Substitutions in a minibinder against a DUF3572 domain-containing protein

The target was a DUF3572 domain-containing protein, and the chain used may represent one domain of it. Its site was almost entirely helical, with leucines, prolines and a methionine lying among charged and polar residues.

Target sequence: MQEKPFSSPDNAHQLHQGKILSEAGLGFLLNDPEELLRFMDISGYNPDSLRQALTSPELELAILSYFANNEPALLAMCANSGIKPSRFMSFVQNQGAGI

Starting minibinder, 77 residues: QLSRLERRFIRVLRVLDVAQRRGASRRRQVRYLRVAPVVANAKAEEELTEEELEAEAEALVEEGEEEDAEEGGGESQ

The two are predicted to dock like this:
Amino acid sequence: MQEKPFSSPDNAHQLHQGKILSEAGLGFLLNDPEELLRFMDISGYNPDSLRQALTSPELELAILSYFANNEPALLAMCANSGIKPSRFMSFVQNQGAGI
Amino acid sequence: QLSRLERRFIRVLRVLDVAQRRGASRRRQVRYLRVAPVVANAKAEEELTEEELEAEAEALVEEGEEEDAEEGGGESQ
Repeated sequence: MQEKPFSSPDNAHQLHQGKILSEAGLGFLLNDPEELLRFMDISGYNPDSLRQALTSPELELAILSYFANNEPALLAMCANSGIKPSRFMSFVQNQGAGI
Repeated sequence: QLSRLERRFIRVLRVLDVAQRRGASRRRQVRYLRVAPVVANAKAEEELTEEELEAEAEALVEEGEEEDAEEGGGESQ
């Protein structure tokens, strides 16, 4: 037991995991027109504001919230990306986003 | 530098933007969004200017409008 960080850099790990999960969600929306349009209706993004928000932390949270609050879309996205839905939900609950 | 996914999304969103500005119904918007990712994926390595993005999206939407008019037998839109 050689390395015992006083406080693990939870921030860096969570930022990286949030990016991975939101990118999986974004890829799913790219390929599912009805889910993309529903996401935009619920979130309030239009095509221009969504384009400008790419890479932003705000969009990341909006995507995570969308899937956390829409179980059928979450299950489909997770199946497409090889993500366990329970792992997704645990991450979102630890972040406090969208719940 | 934008990722491949983000570059494809930008092109798809421009198609949607043009379609919405032209008053396309929700059903038409869905139809354009089914085609747009295929086109965007084929050209994902290209970085387009705003003018090129607009022209690409306009061409795709105009082609769909012509198909709708021909099939419907109504006037061109």

The binder met the site, which ran from target Glu23 to Thr55, with its first two helices. Every structure and every effect on binding described here was computed, and none was measured in an experiment.

The first mutant changed binder leucine 5 to glutamate. In helix 1, Leu5 had rested against target Leu26 and Gly27. The mutant was predicted to associate less readily than the starting design and was dropped. Glu5 only grazed target Leu30, while binder Arg8 lost target Leu30 and binder Phe9 lost target Leu29. A carboxylate probably suited this nonpolar patch poorly.

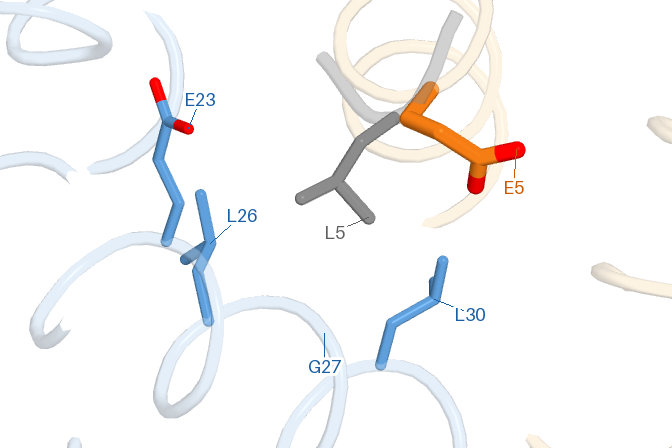
Leucine 5 to glutamate near target Glu23, Leu26, Gly27 and Leu30, with the old side chain gray, the new one orange and target residues blue. Each close-up shows one of several predicted models, with close polar atoms joined by dashes; a bond that most other predictions lack is treated as absent in the text.

Changing binder leucine 5 to isoleucine altered the same contact with target Leu26 and Gly27. The predicted binding outlook was neutral, so leucine stayed. Ile5 held target Leu26 but not Gly27, and binder Glu6 gained target Leu54. A nonpolar side chain of the same size seemed an adequate replacement despite its different branching.

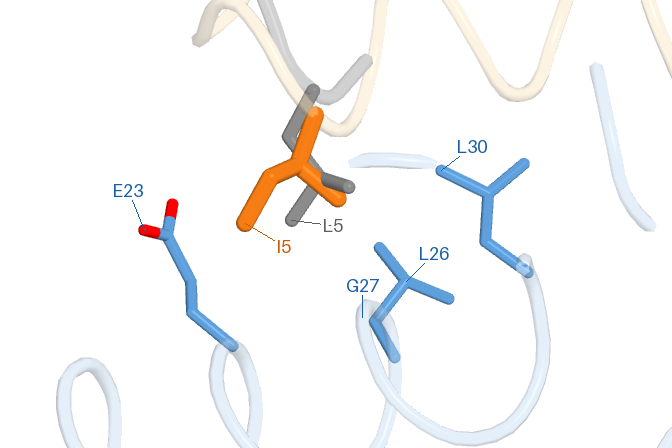
Leucine 5 to isoleucine, with target Glu23, Leu26, Gly27 and Leu30.

In binder helix 2, valine 30 to alanine shortened a residue that lay against target Glu34. Our model estimated that binding was essentially unchanged, and valine was retained. Ala30 merely brushed target Pro33, Glu34 and Leu37, suggesting that the valine's contact had contributed little.

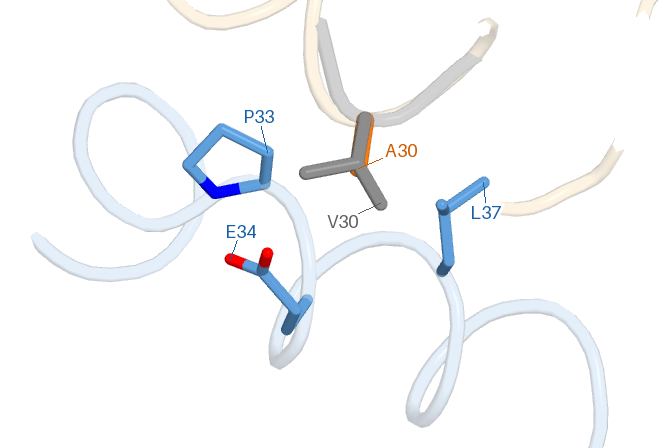
Valine 30 to alanine, with target Pro33, Glu34 and Leu37.

Binder leucine 33 to glutamine replaced a helix 2 residue nestled among target Pro33, Leu36 and Leu37. The substitution was a large predicted loss for binding and was discarded. Gln33 kept target Pro33 but reached neither leucine. Its polar amide was probably a poor substitute for a branched hydrocarbon on this hydrophobic surface.

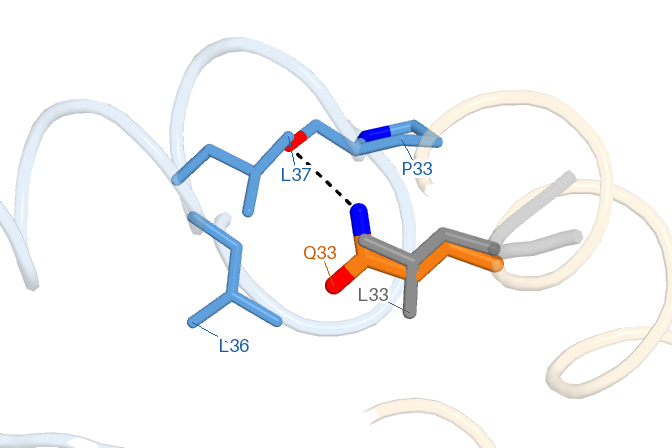
Leucine 33 to glutamine, with target Pro33, Leu36 and Leu37.

Binder leucine 5 to tyrosine put an aromatic ring where the leucine had met target Leu26 and Gly27. This mutant was expected to associate less readily than the best design so far and was set aside. Tyr5 lay against target Gly27 and Leu30 instead. Both glutamate and tyrosine had given up target Leu26, whereas isoleucine had kept it, so that contact may have mattered.

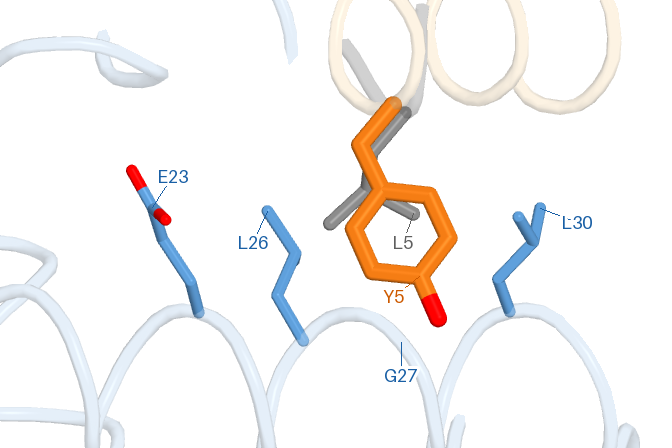
Leucine 5 to tyrosine, with target Glu23, Leu26, Gly27 and Leu30.

Binder glutamine 29 to phenylalanine changed a helix 2 residue that only skimmed target Leu37. The computed outlook for binding was negative, and glutamine stayed. Phe29 did settle against target Leu37, but binder Asp17 lost its contact with target Pro47. The ring may have disturbed the fit of the neighboring helix, offsetting its added hydrophobic contact.

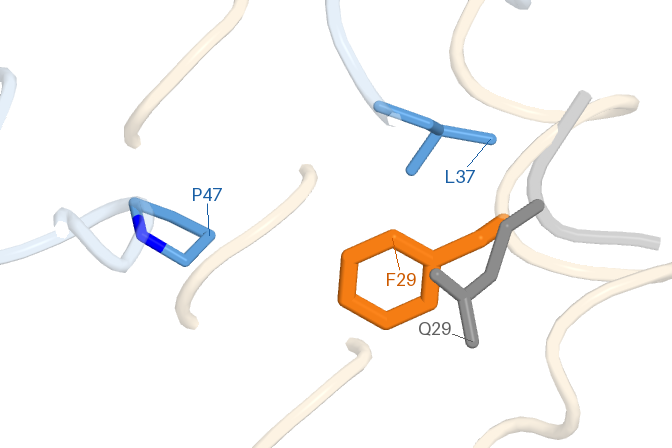
Glutamine 29 to phenylalanine, with target Leu37 and Pro47.

In binder helix 1, isoleucine 10 to leucine moved the branch of a side chain that touched target Arg51 and Leu54. The model estimated no real change in binding, so isoleucine remained. Leu10 kept only target Arg51, while binder Arg34 formed a salt bridge with target Glu34. The lost packing and the new charge pair may have balanced.

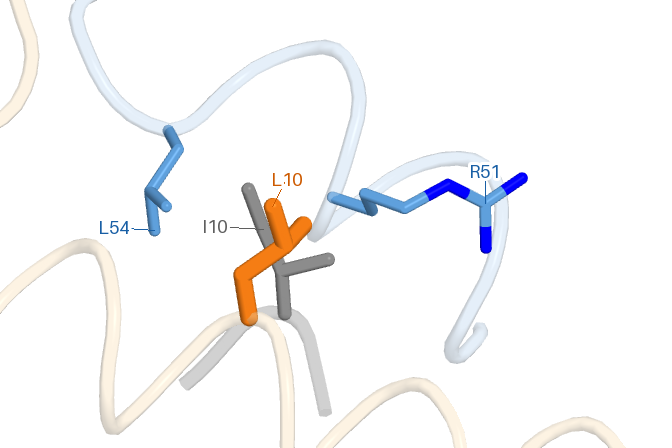
Isoleucine 10 to leucine, with target Arg51 and Leu54.

Binder glutamate 6 to serine removed a negative charge in helix 1 that sat near the likewise negative target Glu23. The substitution was predicted to be binding-neutral and was not kept. Ser6 made only glancing contact with target Leu54 and Thr55. Any repulsion it relieved was apparently minor.

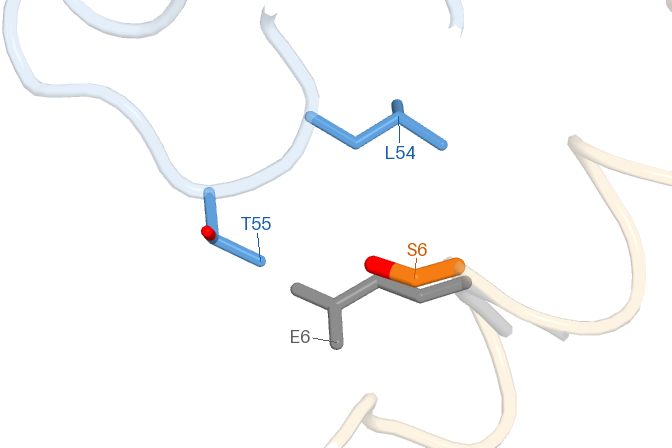
Glutamate 6 to serine, with target Leu54 and Thr55.

Binder valine 30 to isoleucine enlarged the helix 2 residue resting on target Glu34. The mutant was predicted to associate about as readily as the best design so far, which still stood. Ile30 spread across target Pro33, Glu34 and Leu37. Taken with alanine, this suggested a position fairly indifferent to the size of an aliphatic side chain.

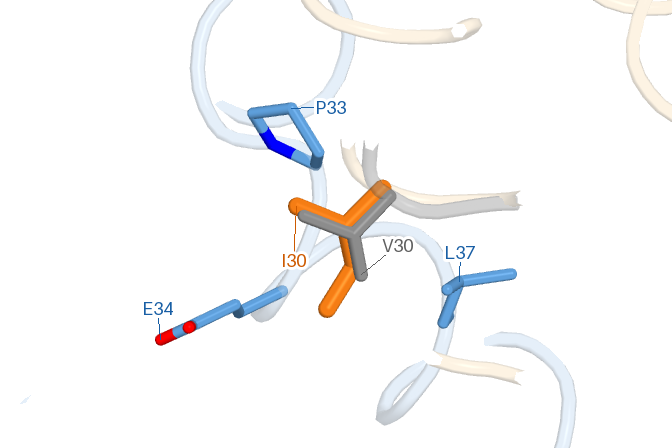
Valine 30 to isoleucine, with target Pro33, Glu34 and Leu37.

Binder phenylalanine 9 to methionine replaced a helix 1 ring surrounded by target Leu26, Leu29, Leu30, Leu36 and Leu50. The predicted binding outlook was positive, and this mutant became the best design so far. Met9 touched just target Leu26, Leu30 and Leu36. Binder Glu6 was no longer near target Glu23, and binder Leu33 lost target Leu36. The contacts alone did not explain the gain, though a flexible thioether may have fitted among the leucines with less strain than a rigid ring.

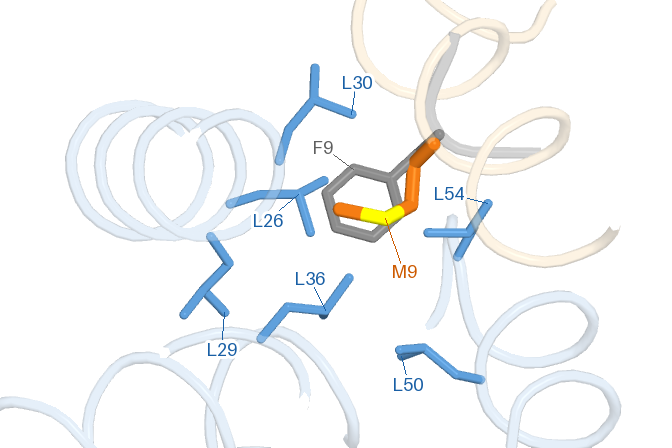
Phenylalanine 9 to methionine, with target Leu26, Leu29, Leu30, Leu36, Leu50 and Leu54.

With Met9 carried forward, binder asparagine 41 to lysine changed a helix 2 residue that had no lasting contact with the target. Our model estimated that binding stayed about the same, and asparagine was retained. Lys41 found no stable partner either, so its charge was probably too remote to matter.

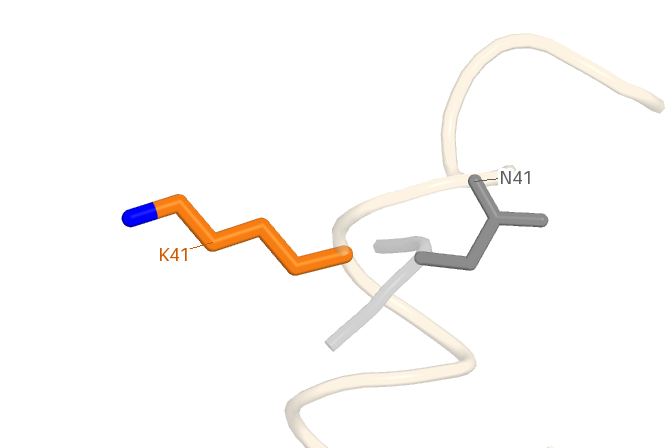
Asparagine 41 to lysine, with no target residue close enough to be drawn.

Binder glutamate 6 to glutamine neutralized a residue that by now leaned on target Leu54. The substitution was computed to be binding-neutral and was not adopted. Gln6 kept that contact and hydrogen-bonded to the backbone of target Leu54, while binder Met9 gained target Leu29. The new hydrogen bond may have done little more than replace one to water.

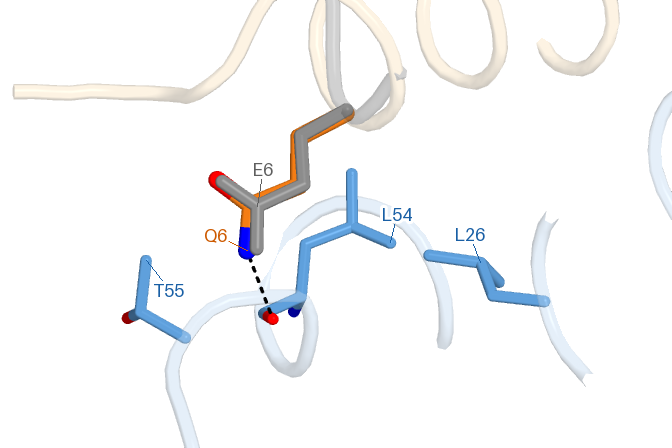
Glutamate 6 to glutamine, with target Leu26, Leu54 and Thr55.

Binder aspartate 17 to glutamate lengthened an acidic helix 1 residue lying against target Pro47. The mutant was expected to associate about as readily as the best design so far, so aspartate stayed. Glu17 met the same proline, and its extra reach apparently found nothing useful.

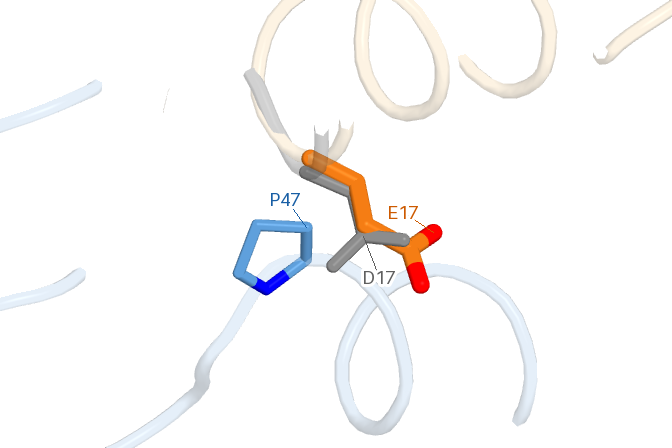
Aspartate 17 to glutamate, with target Pro47.

Binder isoleucine 10 to threonine placed a smaller, polar residue at the contact with target Arg51 and Leu54. The modelled binding outlook was negative, and the mutant was dropped. Thr10 retained only target Arg51. Binder Leu5 lost target Gly27, binder Met9 traded target Leu36 for Arg51, and binder Pro37 gained target Asn31. Leucine had given up target Leu54 without penalty, so the smaller nonpolar surface or the wider shift in packing seemed likelier causes in this design.

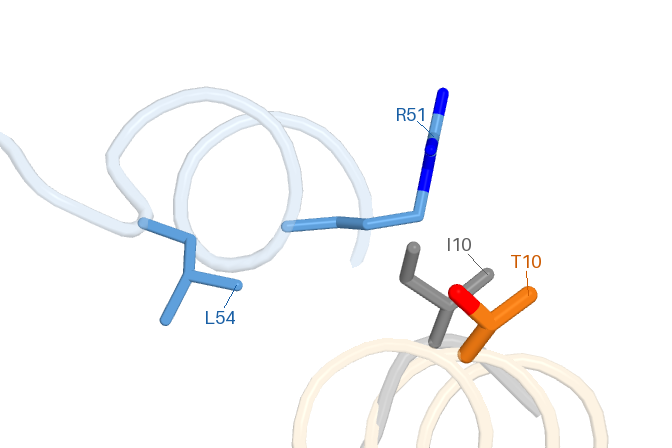
Isoleucine 10 to threonine, with target Arg51 and Leu54.

Binder leucine 33 to glutamine was then made in the Met9 design, where the leucine rested only on target Pro33. It was a predicted loss for binding, though less severe than before, and leucine stayed. Gln33 touched target Pro33 and Leu36 and hydrogen-bonded to the backbone of target Leu29 and Leu30. However, binder Leu16 lost target Leu37, and binder Asp17 left target Pro47 and lay near the like charge of target Asp48. The hydrogen bonds may have only partly repaid the cost of accommodating an amide.

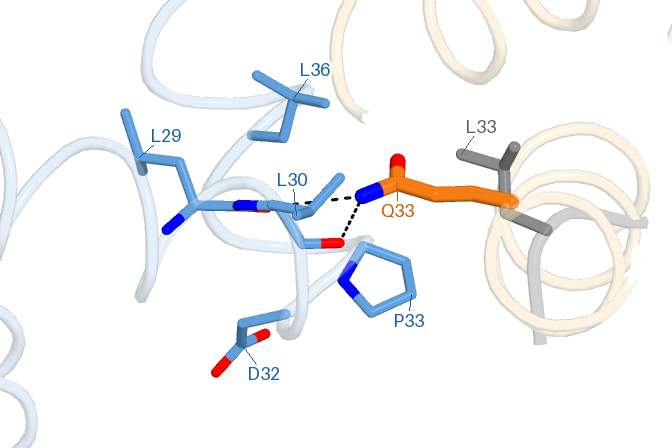
Leucine 33 to glutamine, with target Leu29, Leu30, Asp32, Pro33 and Leu36.

Binder aspartate 17 to glutamine removed the charge from the residue beside target Pro47. The model estimated no appreciable effect on binding, and the substitution was not kept. Gln17 lay against the proline as both acids had, suggesting that this contact depended little on charge.

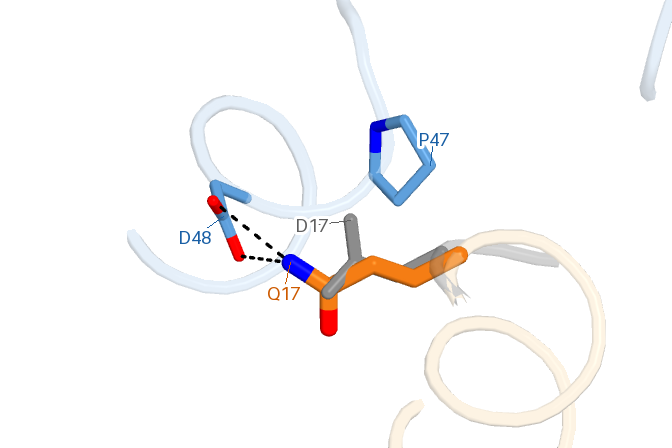
Aspartate 17 to glutamine, with target Pro47 and Asp48.

Binder proline 37 to alanine changed a helix 2 residue that had touched target Leu30 at the start but had no consistent partner in the Met9 design. The mutant was predicted to associate more readily and became the best design so far. Ala37 only brushed target Leu30 and Asn31, too lightly to explain the gain. Alanine restores the backbone amide hydrogen that proline lacks, so a more regular helix was a plausible cause.

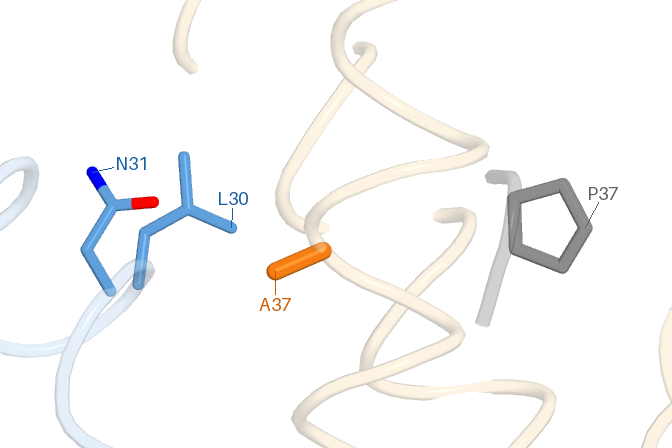
Proline 37 to alanine, with the old binder laid onto the new pose beside target Leu30 and Asn31.

Binder isoleucine 10 to threonine was repeated with both Met9 and Ala37 in place, where Ile10 still touched target Arg51 and Leu54. This time it was predicted to be binding-neutral, and isoleucine was retained. Thr10 scarcely reached target Arg51, and binder Leu5 and Met9 changed contacts as before. Binder Arg8, however, left target Leu30 and hydrogen-bonded to target Asn31 and the backbone of target Gly27. Those bonds may have offset the lost packing, making the cost of threonine depend on the rest of the design.

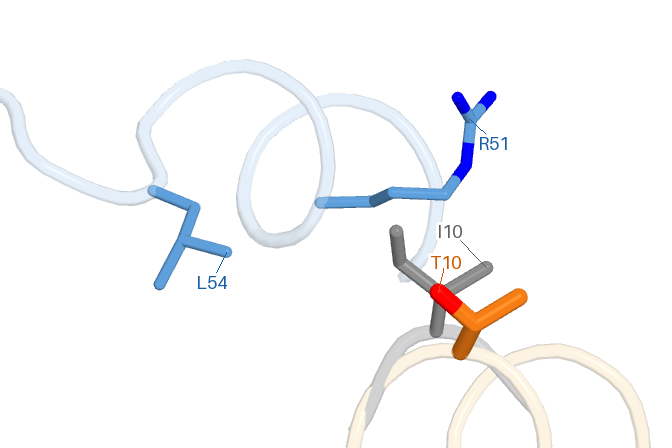
Isoleucine 10 to threonine, with target Arg51 and Leu54.

The best design overall carried phenylalanine 9 to methionine and proline 37 to alanine. Its predicted binding was far better than that of the starting design, and its interface was modelled with confidence.

Final sequence: QLSRLERRMIRVLRVLDVAQRRGASRRRQVRYLRVAAVVANAKAEEELTEEELEAEAEALVEEGEEEDAEEGGGESQ

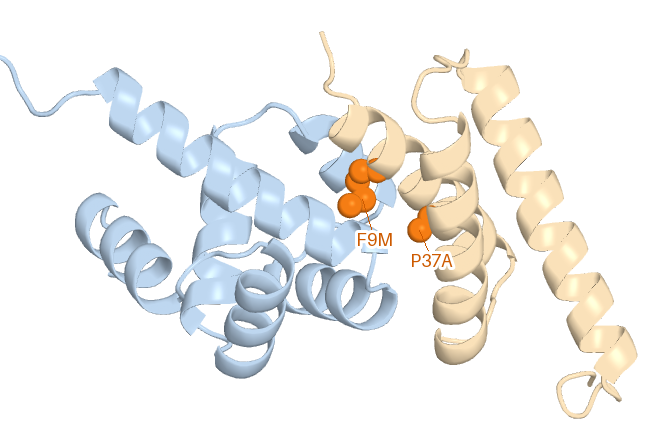
The whole final complex, with the target pale blue, the binder pale orange and the side chains that differ from the start as orange spheres.

Overall, the predictions favored a binder that covered the target's leucine-rich surface with nonpolar side chains of moderate size. They favored leucine or isoleucine at binder position 5 against target Leu26, and methionine over phenylalanine at position 9 among target Leu26, Leu30, Leu36 and Leu54. Leucine was preferred at binder position 33 against target Pro33 and Leu37. Isoleucine or leucine served at binder position 10 beside target Arg51, and alanine was preferred to proline at position 37, perhaps for the sake of the helix.

Binder Val12, Leu13 and Leu16 extended the nonpolar face, and binder Arg26 formed a salt bridge with target Asp41, but none of these was varied. Binder positions 6, 17, 30 and 41 tolerated the substitutions tried without predicted benefit, even when these added packing or a hydrogen bond.

In the binder, the predictions argued against glutamate or tyrosine at position 5, phenylalanine at 29 and especially glutamine at 33. Threonine at position 10 was tolerated only once Ala37 was present, and even then it offered no predicted gain.